# Mutations in a minibinder against a Chitinophaga LuxR-family regulator

The target was a two-component transcriptional regulator of the LuxR family from Chitinophaga.

Target sequence: MTDSSRKILLVDGSHIFIKQVSQLLIPHYEIITALSSEEGLGIALEQLPDLIICGMELRDGSGHHFLMALRDDPRLAHLPFILVSNKDTKEDMRMAMNLGADDYLVQPFKRQDLLSSIRSRISRFSIFNNMRRAVETNPETPMAIPLVPADVQDKLSKTEARVIRLIAEGKNTKEIAQDLYVSVKTVENHKYNIAQKLGLTGRNSLTEYVIKNIIQPYKSS

Starting binder sequence: PPLSEDEWDAILESVGIEFDEDDELNEADFQAAKEAAAEEGSPLMANVTLAEFRRRQREFLARR

Predicted starting complex, target first:
């Protein structure tokens, strides 16, 4: 993983956009390209990119429809997605974020803004670990919150474990998203994946699990 | 001969990356943008200098 290039899927109907952005990214990342939503979906399933960058106009439709298709597929719904557009109104940006984009970049954008957005989304796990390490060295930080069963804990990612701790601290989905520097939808996807790994079913089952199995035992001690 | 305002608008709309003087983008990156435009049948940038493009792009962005 860290010994190989991270993979970015770049989707747009324009060869100009594809070439320009590819040249910015090739020193840092492995780039896979598509001109259409259909091709992009197939590549995302086959190649499992770490992040998707998508323009607004694709050969077979809009970047909005591609984003919706990704978010509707449980296998792809977690992929970080940056939408790129020449539209700069508050309404355009809000629509993209409501559809589940992780960032929205207005063309023409600065190289630094694109690279920063990519690094933030790809290294989210690394930032989470650094924040956790900083909390552990501060003695005012509560460290006694019980963890999930060990056999399930081995299946959790470090981000998933952090989401459980934030739920146990009483944070709602929006607050968790702010703490992890991700979208609300991304947090919901984490909660869904955790629930599947814990064998939980039903609405709000993860929150109920945390209350009954993590908070209540802690408080009664 | 100088490019018309309509030709400049087409060039500016076709380039999605900002070539600010504070950016790390240089003449080689700009040449790549020219080549990409020519490959799509838009050779208008062939004689455009980076300095002139930066000025026009700043003016274009200021009108937004």
């Amino acid at each position: 993983m860290t010994d190989s290039s991270r993979k970015i899927l770049l989707v747009d109907g324009s060869h100009i956009f594809i070439k320009q952005v590819s040249q910015l990214l090739i020193p840092h990342y492995e780039i896979i390209t598509a001109l259409s939503s259909e091709e992009g979906l197939g590549i995302a399933l086959e190649q499992l990119p770490d992040l998707i960058i998508c323009g607004m106009e694709l050969r077979d439709g809009s970047g909005h429809h591609f984003l919706m298709a990704l978010r509707d597929d449980p296998r792809l719904a977690h992929l970080p997605f940056i939408l790129v557009s020449n539209k700069d109104t508050k309404e355009d940006m809000r629509m993209a974020m409501n559809l589940g984009a992780d960032d929205y970049l207005v063309q023409p954008f600065k190289r630094q803004d694109l690279l920063s957005s990519i690094r933030s989304r790809i290294s989210r796990f690394s930032i989470f670990n650094n924040m956790r390490r900083a909390v552990e060295t501060n003695p005012e930080t509560p460290m006694a919150i019980p963890l999930v069963p060990a056999d399930v804990q081995d299946k959790l990612s470090k981000t998933e474990a952090r989401v459980i701790r934030l739920i146990a601290e009483g944070k709602n989905t929006k607050e968790i998203a702010q703490d992890l520097y991700v979208s609300v939808k991304t947090v919901e996807n984490h909660k869904y994946n955790i629930a599947q790994k814990l064998g939980l079913t039903g609405r709000n089952s993860l929150t109920e699990y945390v209350i009954k199995n993590i908070i209540q035992p802690y408080k009664s001690s | 001969p100088p490019l018309s305002e309509d030709e400049w608008d087409a060039i500016l709309e076709s380039v999605g990356i900002e070539f600010d003087e504070d950016d790390e983008l240089n003449e080689a990156d700009f040449q790549a943008a020219k080549e990409a435009a020519a490959e799509e049948g838009s050779p208008l940038m062939a004689n455009v200098t980076l300095a002139e493009f930066r000025r026009r792009q700043r003016e274009f962005l200021a009108r937004r």

Nothing was measured experimentally; all structures and binding effects were computational predictions.

1. The first mutant changed the binder's I to K at position 17 and E to L at position 40, and was predicted to be damaging. I17 had rested against target Q20 and L24, and E40 against target H15; the mutant could not be placed reliably. A charge beside L24 or the loss of the glutamate could each have been responsible. The starting sequence remained the working design.

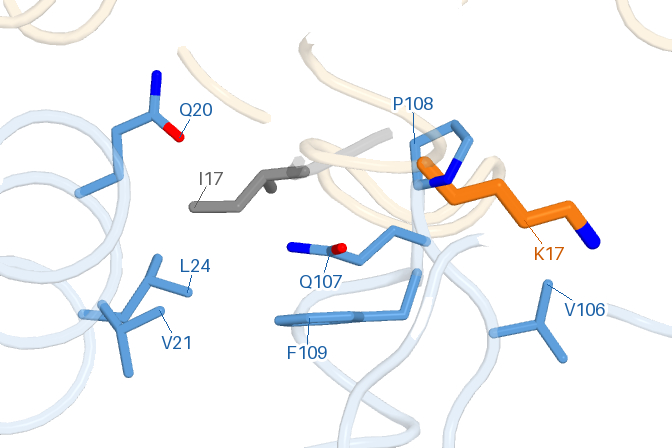
I to K at position 17, overlaid on the earlier pose near target Q20, L24 and F109, with the old side chain gray, the new one orange and target residues blue. Here and below, any dashes link polar atoms that lie close in one sampled model; the text follows the consensus of the predictions, so the two can differ.

2. With V to N at position 15, predicted affinity decreased. This binder loop residue had only grazed target Q20 and P108, and the asparagine mutant had no dependable binding geometry. Such light contacts did not explain the loss. Valine was retained.

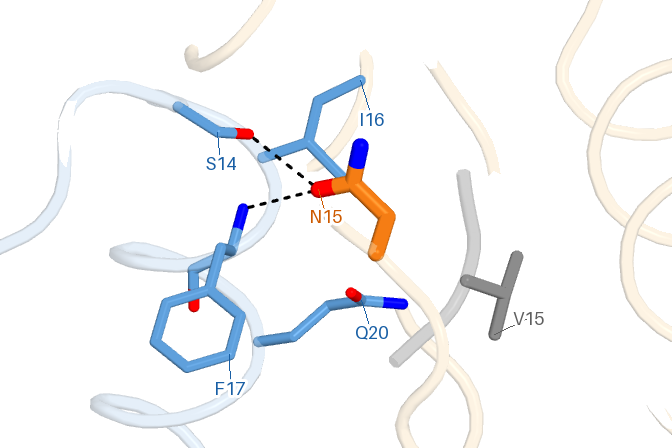
V to N at position 15, with target S14, I16, F17 and Q20.

3. Combining E to T at position 18 with D to E at position 23 was predicted to be harmful. In the binder's loop, E18 had lain against target P108 and K110 and shared a backbone hydrogen bond with target F109, while D23 formed a salt bridge with target R111. The mutant's placement was uncertain. Branched threonine might have altered the backbone, or the longer glutamate might have fitted the salt bridge poorly. Neither was kept.

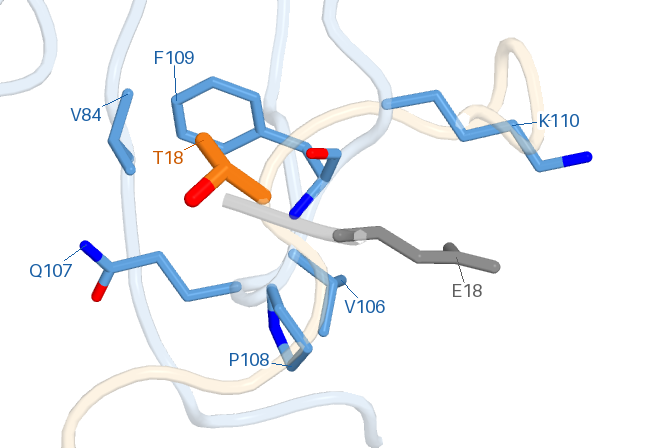
E to T at position 18, overlaid on the earlier pose beside target P108, F109 and K110.

4. E to D at position 24 was predicted to be harmless, with no clear gain. The binder's glutamate had no consistent partner, and the aspartate only brushed target R111. Preserving the charge at a peripheral loop position probably disturbed little. The working design stayed unchanged.

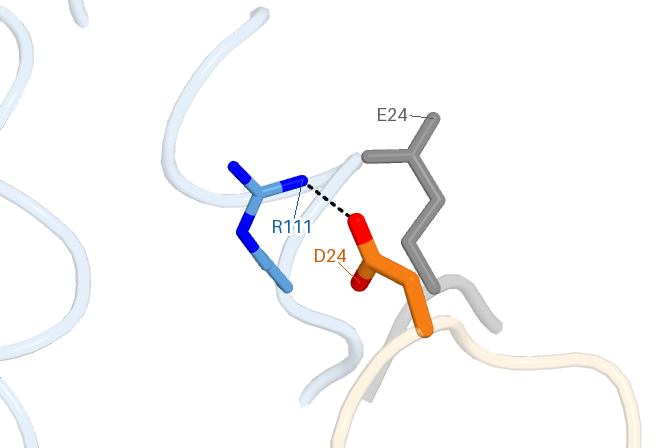
E to D at position 24, with target R111.

5. E to F at position 18 was predicted to be tolerated. The binder's E18 had contacted target P108 and K110, whereas the ring settled among target Q20, V21, L24, F109, R111 and L114, a largely nonpolar patch. Binder V15 gained contact with target I16, and new hydrogen bonds joined the binder backbone to target Q20 and Q107. However, both backbone bonds to target F109 disappeared, as did binder G16's bond to target Q20 and binder D23's salt bridge. The gains seemed to offset the losses, and the mutation was not adopted.

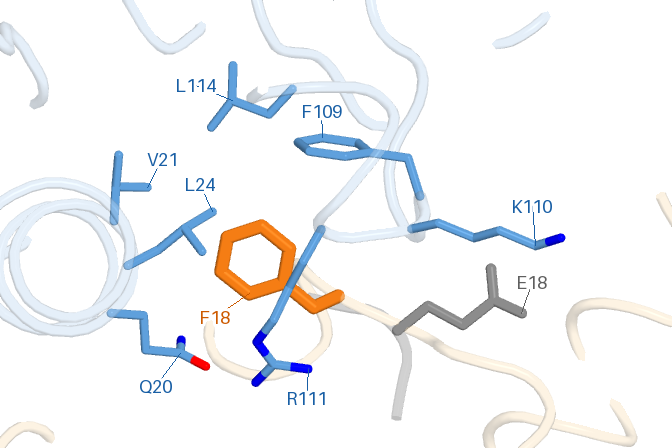
E to F at position 18, among target Q20, V21, L24, F109, R111 and L114.

6. A to M at position 36 was predicted to destabilize the complex. A36, in the binder's second helix, had sat against target I16 and K19, and no convincing arrangement emerged with methionine. The helix probably passed too close to the target to accommodate a long side chain, and alanine stayed.

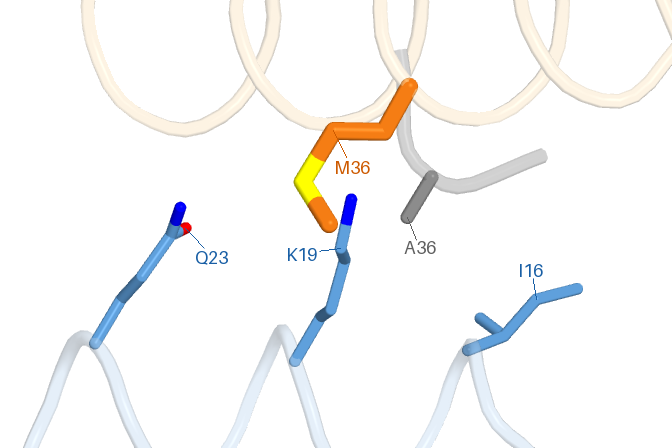
A to M at position 36, overlaid on the earlier pose near target I16, K19 and Q23.

7. Mutating D to E at position 22 and A to K at position 33 lowered predicted affinity. Binder D22 had lacked a lasting contact, and A33, in the second helix, had just reached target Q20. How the mutant would sit was unclear. Lysine may have crowded the interface, although the loop mutation could not be ruled out. Both were dropped.

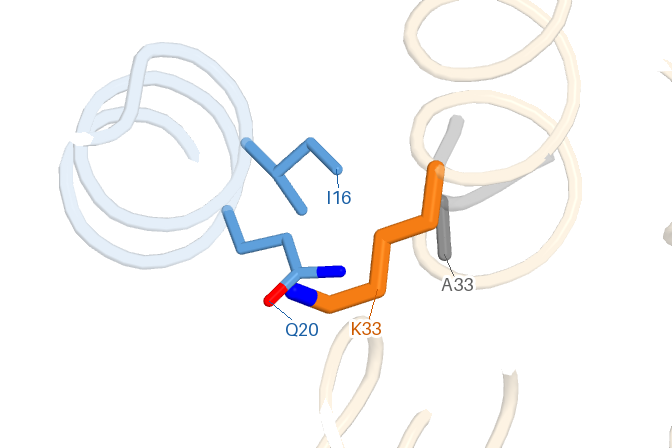
A to K at position 33, overlaid on the earlier pose beside target I16 and Q20.

8. A to G at position 36 was predicted to be strongly advantageous. Where alanine had pressed on target I16 and K19, glycine only skimmed these residues and H15. Elsewhere, binder S14 gained contact with target I16, and the backbones of binder E13 and V15 hydrogen-bonded to target Q107, while binder E18 lost contact with target K110. Glycine usually costs helix stability, but removing the methyl group may have let the surrounding surfaces fit better. This mutant became the working design.

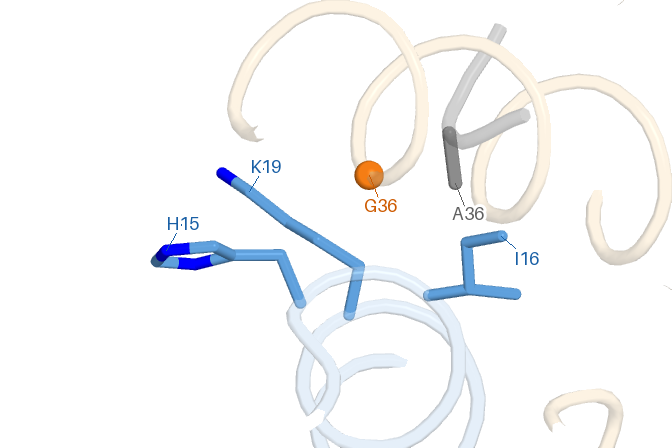
A to G at position 36, with target H15, I16 and K19.

9. With E to K at position 40 and Q to L at position 57, predicted affinity decreased sharply. In the working design, E40 had leaned on target H15 and hydrogen-bonded to its backbone, while Q57, in the third helix, had made slight contact with target P108. No reliable complex was obtained. Lysine cannot accept a hydrogen bond as glutamate does, which offered a plausible cause, though the two effects were not separated. Neither mutation was carried forward.

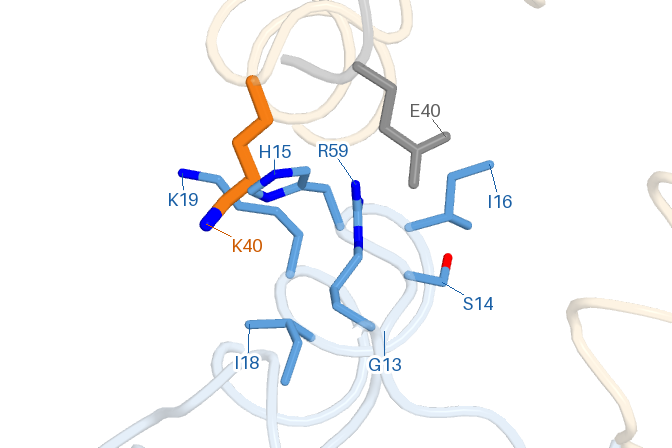
E to K at position 40, overlaid on the earlier pose near target S14, H15, I16 and R59.

10. V to L at position 15 together with G to Y at position 36 was predicted to be severely damaging. The backbone of binder V15 had bonded to target Q107, and G36 had lightly met target H15, I16 and K19. The mutant's contacts could not be trusted. An aromatic ring probably overfilled the space at position 36, as methionine appeared to, but leucine may also have contributed. The pair was discarded.

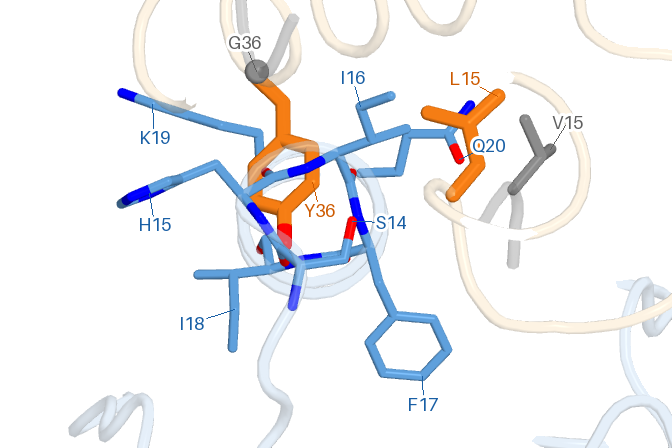
G to Y at position 36 and V to L at position 15, overlaid on the earlier pose near target H15, I16, K19 and Q20.

11. L to D at position 25 left predicted affinity about the same. At the start of the binder's second helix, leucine had lain against target R111; aspartate kept that contact and added a salt bridge. Binder I17, E18 and A32 gained contacts with target F109, K110 and Q23, respectively, but the three contacts that had arrived with G36 were lost. An exposed salt bridge may have added little, since water competes for both charges. The working design kept leucine.

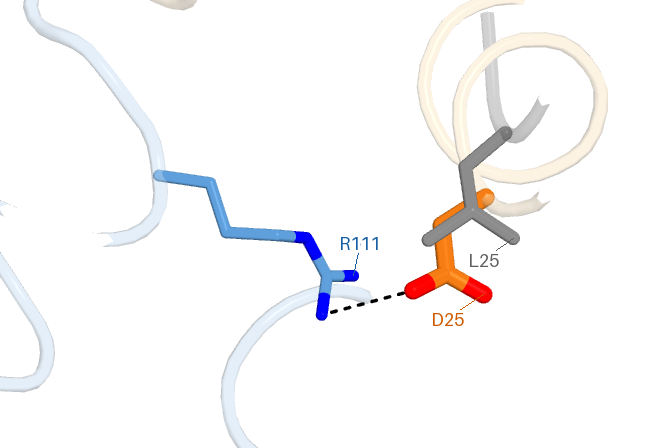
L to D at position 25, with target R111.

12. E to I at position 40 and Q to E at position 57 were together predicted to destabilize the complex greatly. Binder E40 had engaged target H15 and its backbone, and Q57 had grazed target P108; the mutant found no well-defined position. Isoleucine's side chain could not replace the hydrogen bond, and a new charge near the proline might also have been unfavorable. Both were set aside.

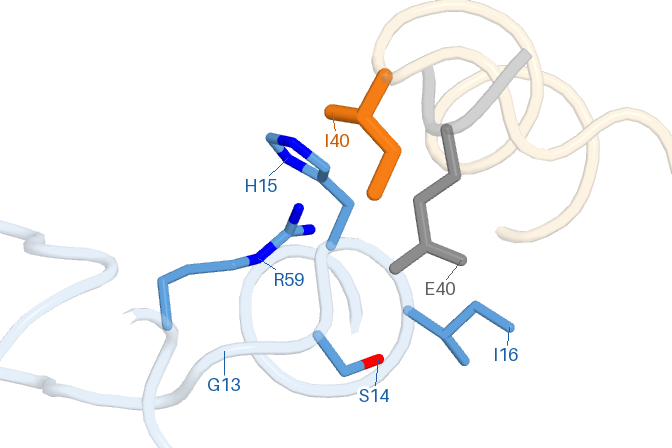
E to I at position 40, overlaid on the earlier pose near target S14, H15 and I16.

13. The mutant with D to K at position 23 and E to N at position 40 was predicted to be very harmful. It removed the binder's acidic partners for target R111 and H15, and its orientation on the target was unresolved. Lysine could have repelled the arginine, while the shorter, neutral asparagine might not have reached the histidine's backbone. The working design kept both acids.

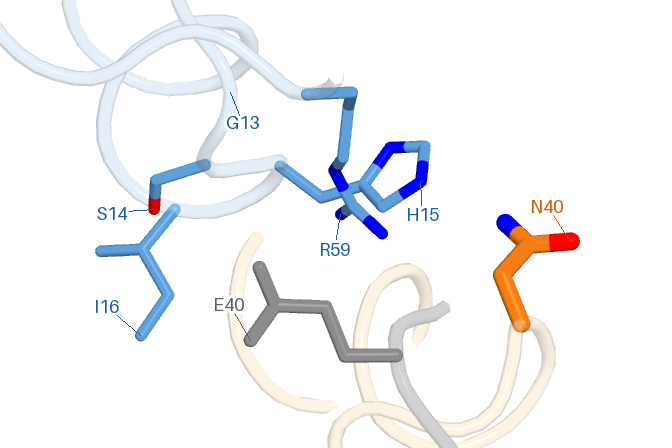
E to N at position 40, overlaid on the earlier pose beside target S14, H15 and I16.

14. On changing A to M at position 32 and G to T at position 36, predicted affinity fell steeply. Binder A32 had fitted against target K19 and Q20, one helical turn from G36 and its light contacts with target H15, I16 and K19. The mutant gave no trustworthy binding mode. Both mutations added bulk to the same helix face, so either could have held it away from the target. Neither was retained.

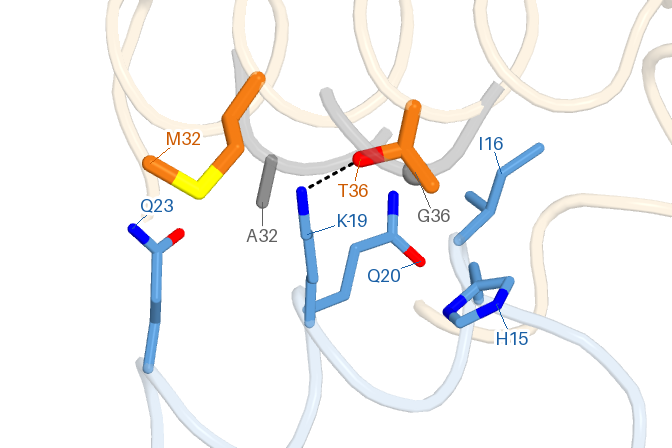
G to T at position 36 and A to M at position 32, with target H15, I16, K19, Q20 and Q23.

15. D to I at position 29 combined with F to W at position 60 was predicted to be helpful. Binder D29 had made a salt bridge with target R111 and a backbone hydrogen bond to target Q20; isoleucine instead nestled against target Q20, Q23 and L24. In the third helix, F60 had no persistent contact, whereas the larger tryptophan reached target P108. Binder I17, E18 and A28 gained contacts with target F109, K110 and Q23, respectively, while the contacts that binder residues 13 to 15 had gained with G36 were lost. Added nonpolar packing probably outweighed the losses, though neither mutation could be credited alone. Both entered the working design.

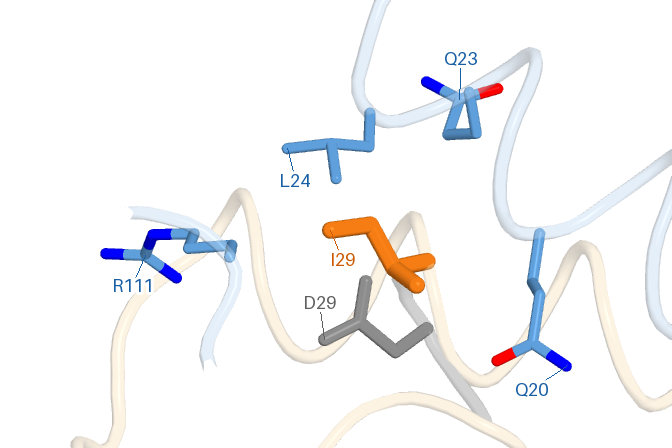
D to I at position 29, with target Q20, Q23, L24 and R111.

16. L to D at position 25 with E to M at position 39 was predicted to stabilize the complex. Binder D25 touched target R111 more lightly than leucine had. E39, in the second helix, had hydrogen-bonded to target H15 and formed a salt bridge with target K19; methionine lay against both without those polar bonds. Binder D20 gained packing and a salt bridge with target K110, and binder D23 gained packing against target R111. Binder G16 lost its bond to target Q20, and binder E40 its packing against target S14. Because D25 alone had been neutral, methionine's flexible, nonpolar chain seemed the likelier cause, although that comparison came from an earlier working design. Both mutations were kept.

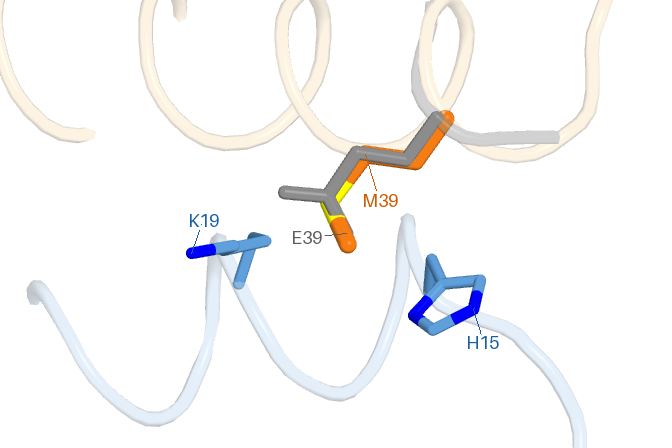
E to M at position 39, with target H15 and K19.

This last mutant was the best design overall, with a confidently modelled interface and a predicted affinity far above that of the start. It carried L to D at position 25, D to I at position 29, A to G at position 36, E to M at position 39 and F to W at position 60.

Final binder sequence: PPLSEDEWDAILESVGIEFDEDDEDNEAIFQAAKEGAAMEGSPLMANVTLAEFRRRQREWLARR

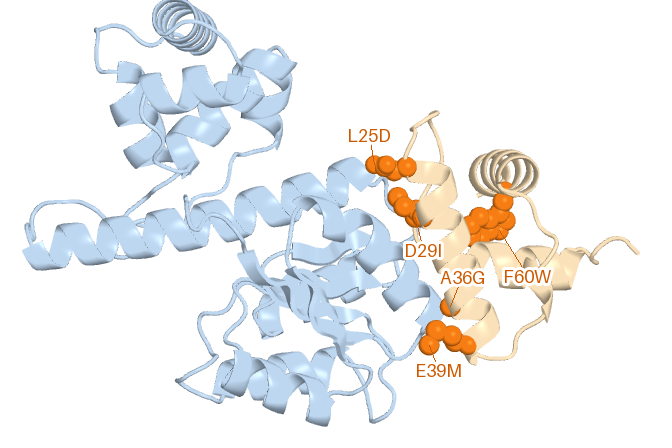
The whole final complex, with the target pale blue, the binder pale orange and side chains that differ from the start as orange spheres.

The predictions favored a binder whose loop paired with the backbone of target F109 through G16 and E18, with nonpolar I17 against target Q20, L24 and F109. Acidic side chains at binder positions 20 and 23 complemented target K110 and R111. Along the second helix, the favored design placed nonpolar I29 against target Q20, Q23 and L24, and M39 against target H15 and K19, each in place of a salt bridge. Binder W60 and L61 covered target P108. I29, M39 and W60 were each supported only as part of a pair of mutations.

The clearest predicted preference was for minimal bulk facing target I16 and K19: at binder position 36, glycine was much better than alanine, and every mutant with a larger residue fared worse. The predictions also favored keeping binder V15 and, on the less certain evidence of paired mutations, small residues at positions 32 and 33 and glutamate at position 40, which hydrogen-bonded to target S14 and the H15 backbone. Aspartate at binder position 24 or 25 and phenylalanine at 18 were tolerated individually without gain. The changes to avoid, as far as the predictions showed, were crowding the target-facing side of the second helix at positions 32, 33 and 36, replacing E40, and placing lysine at position 17 or 23.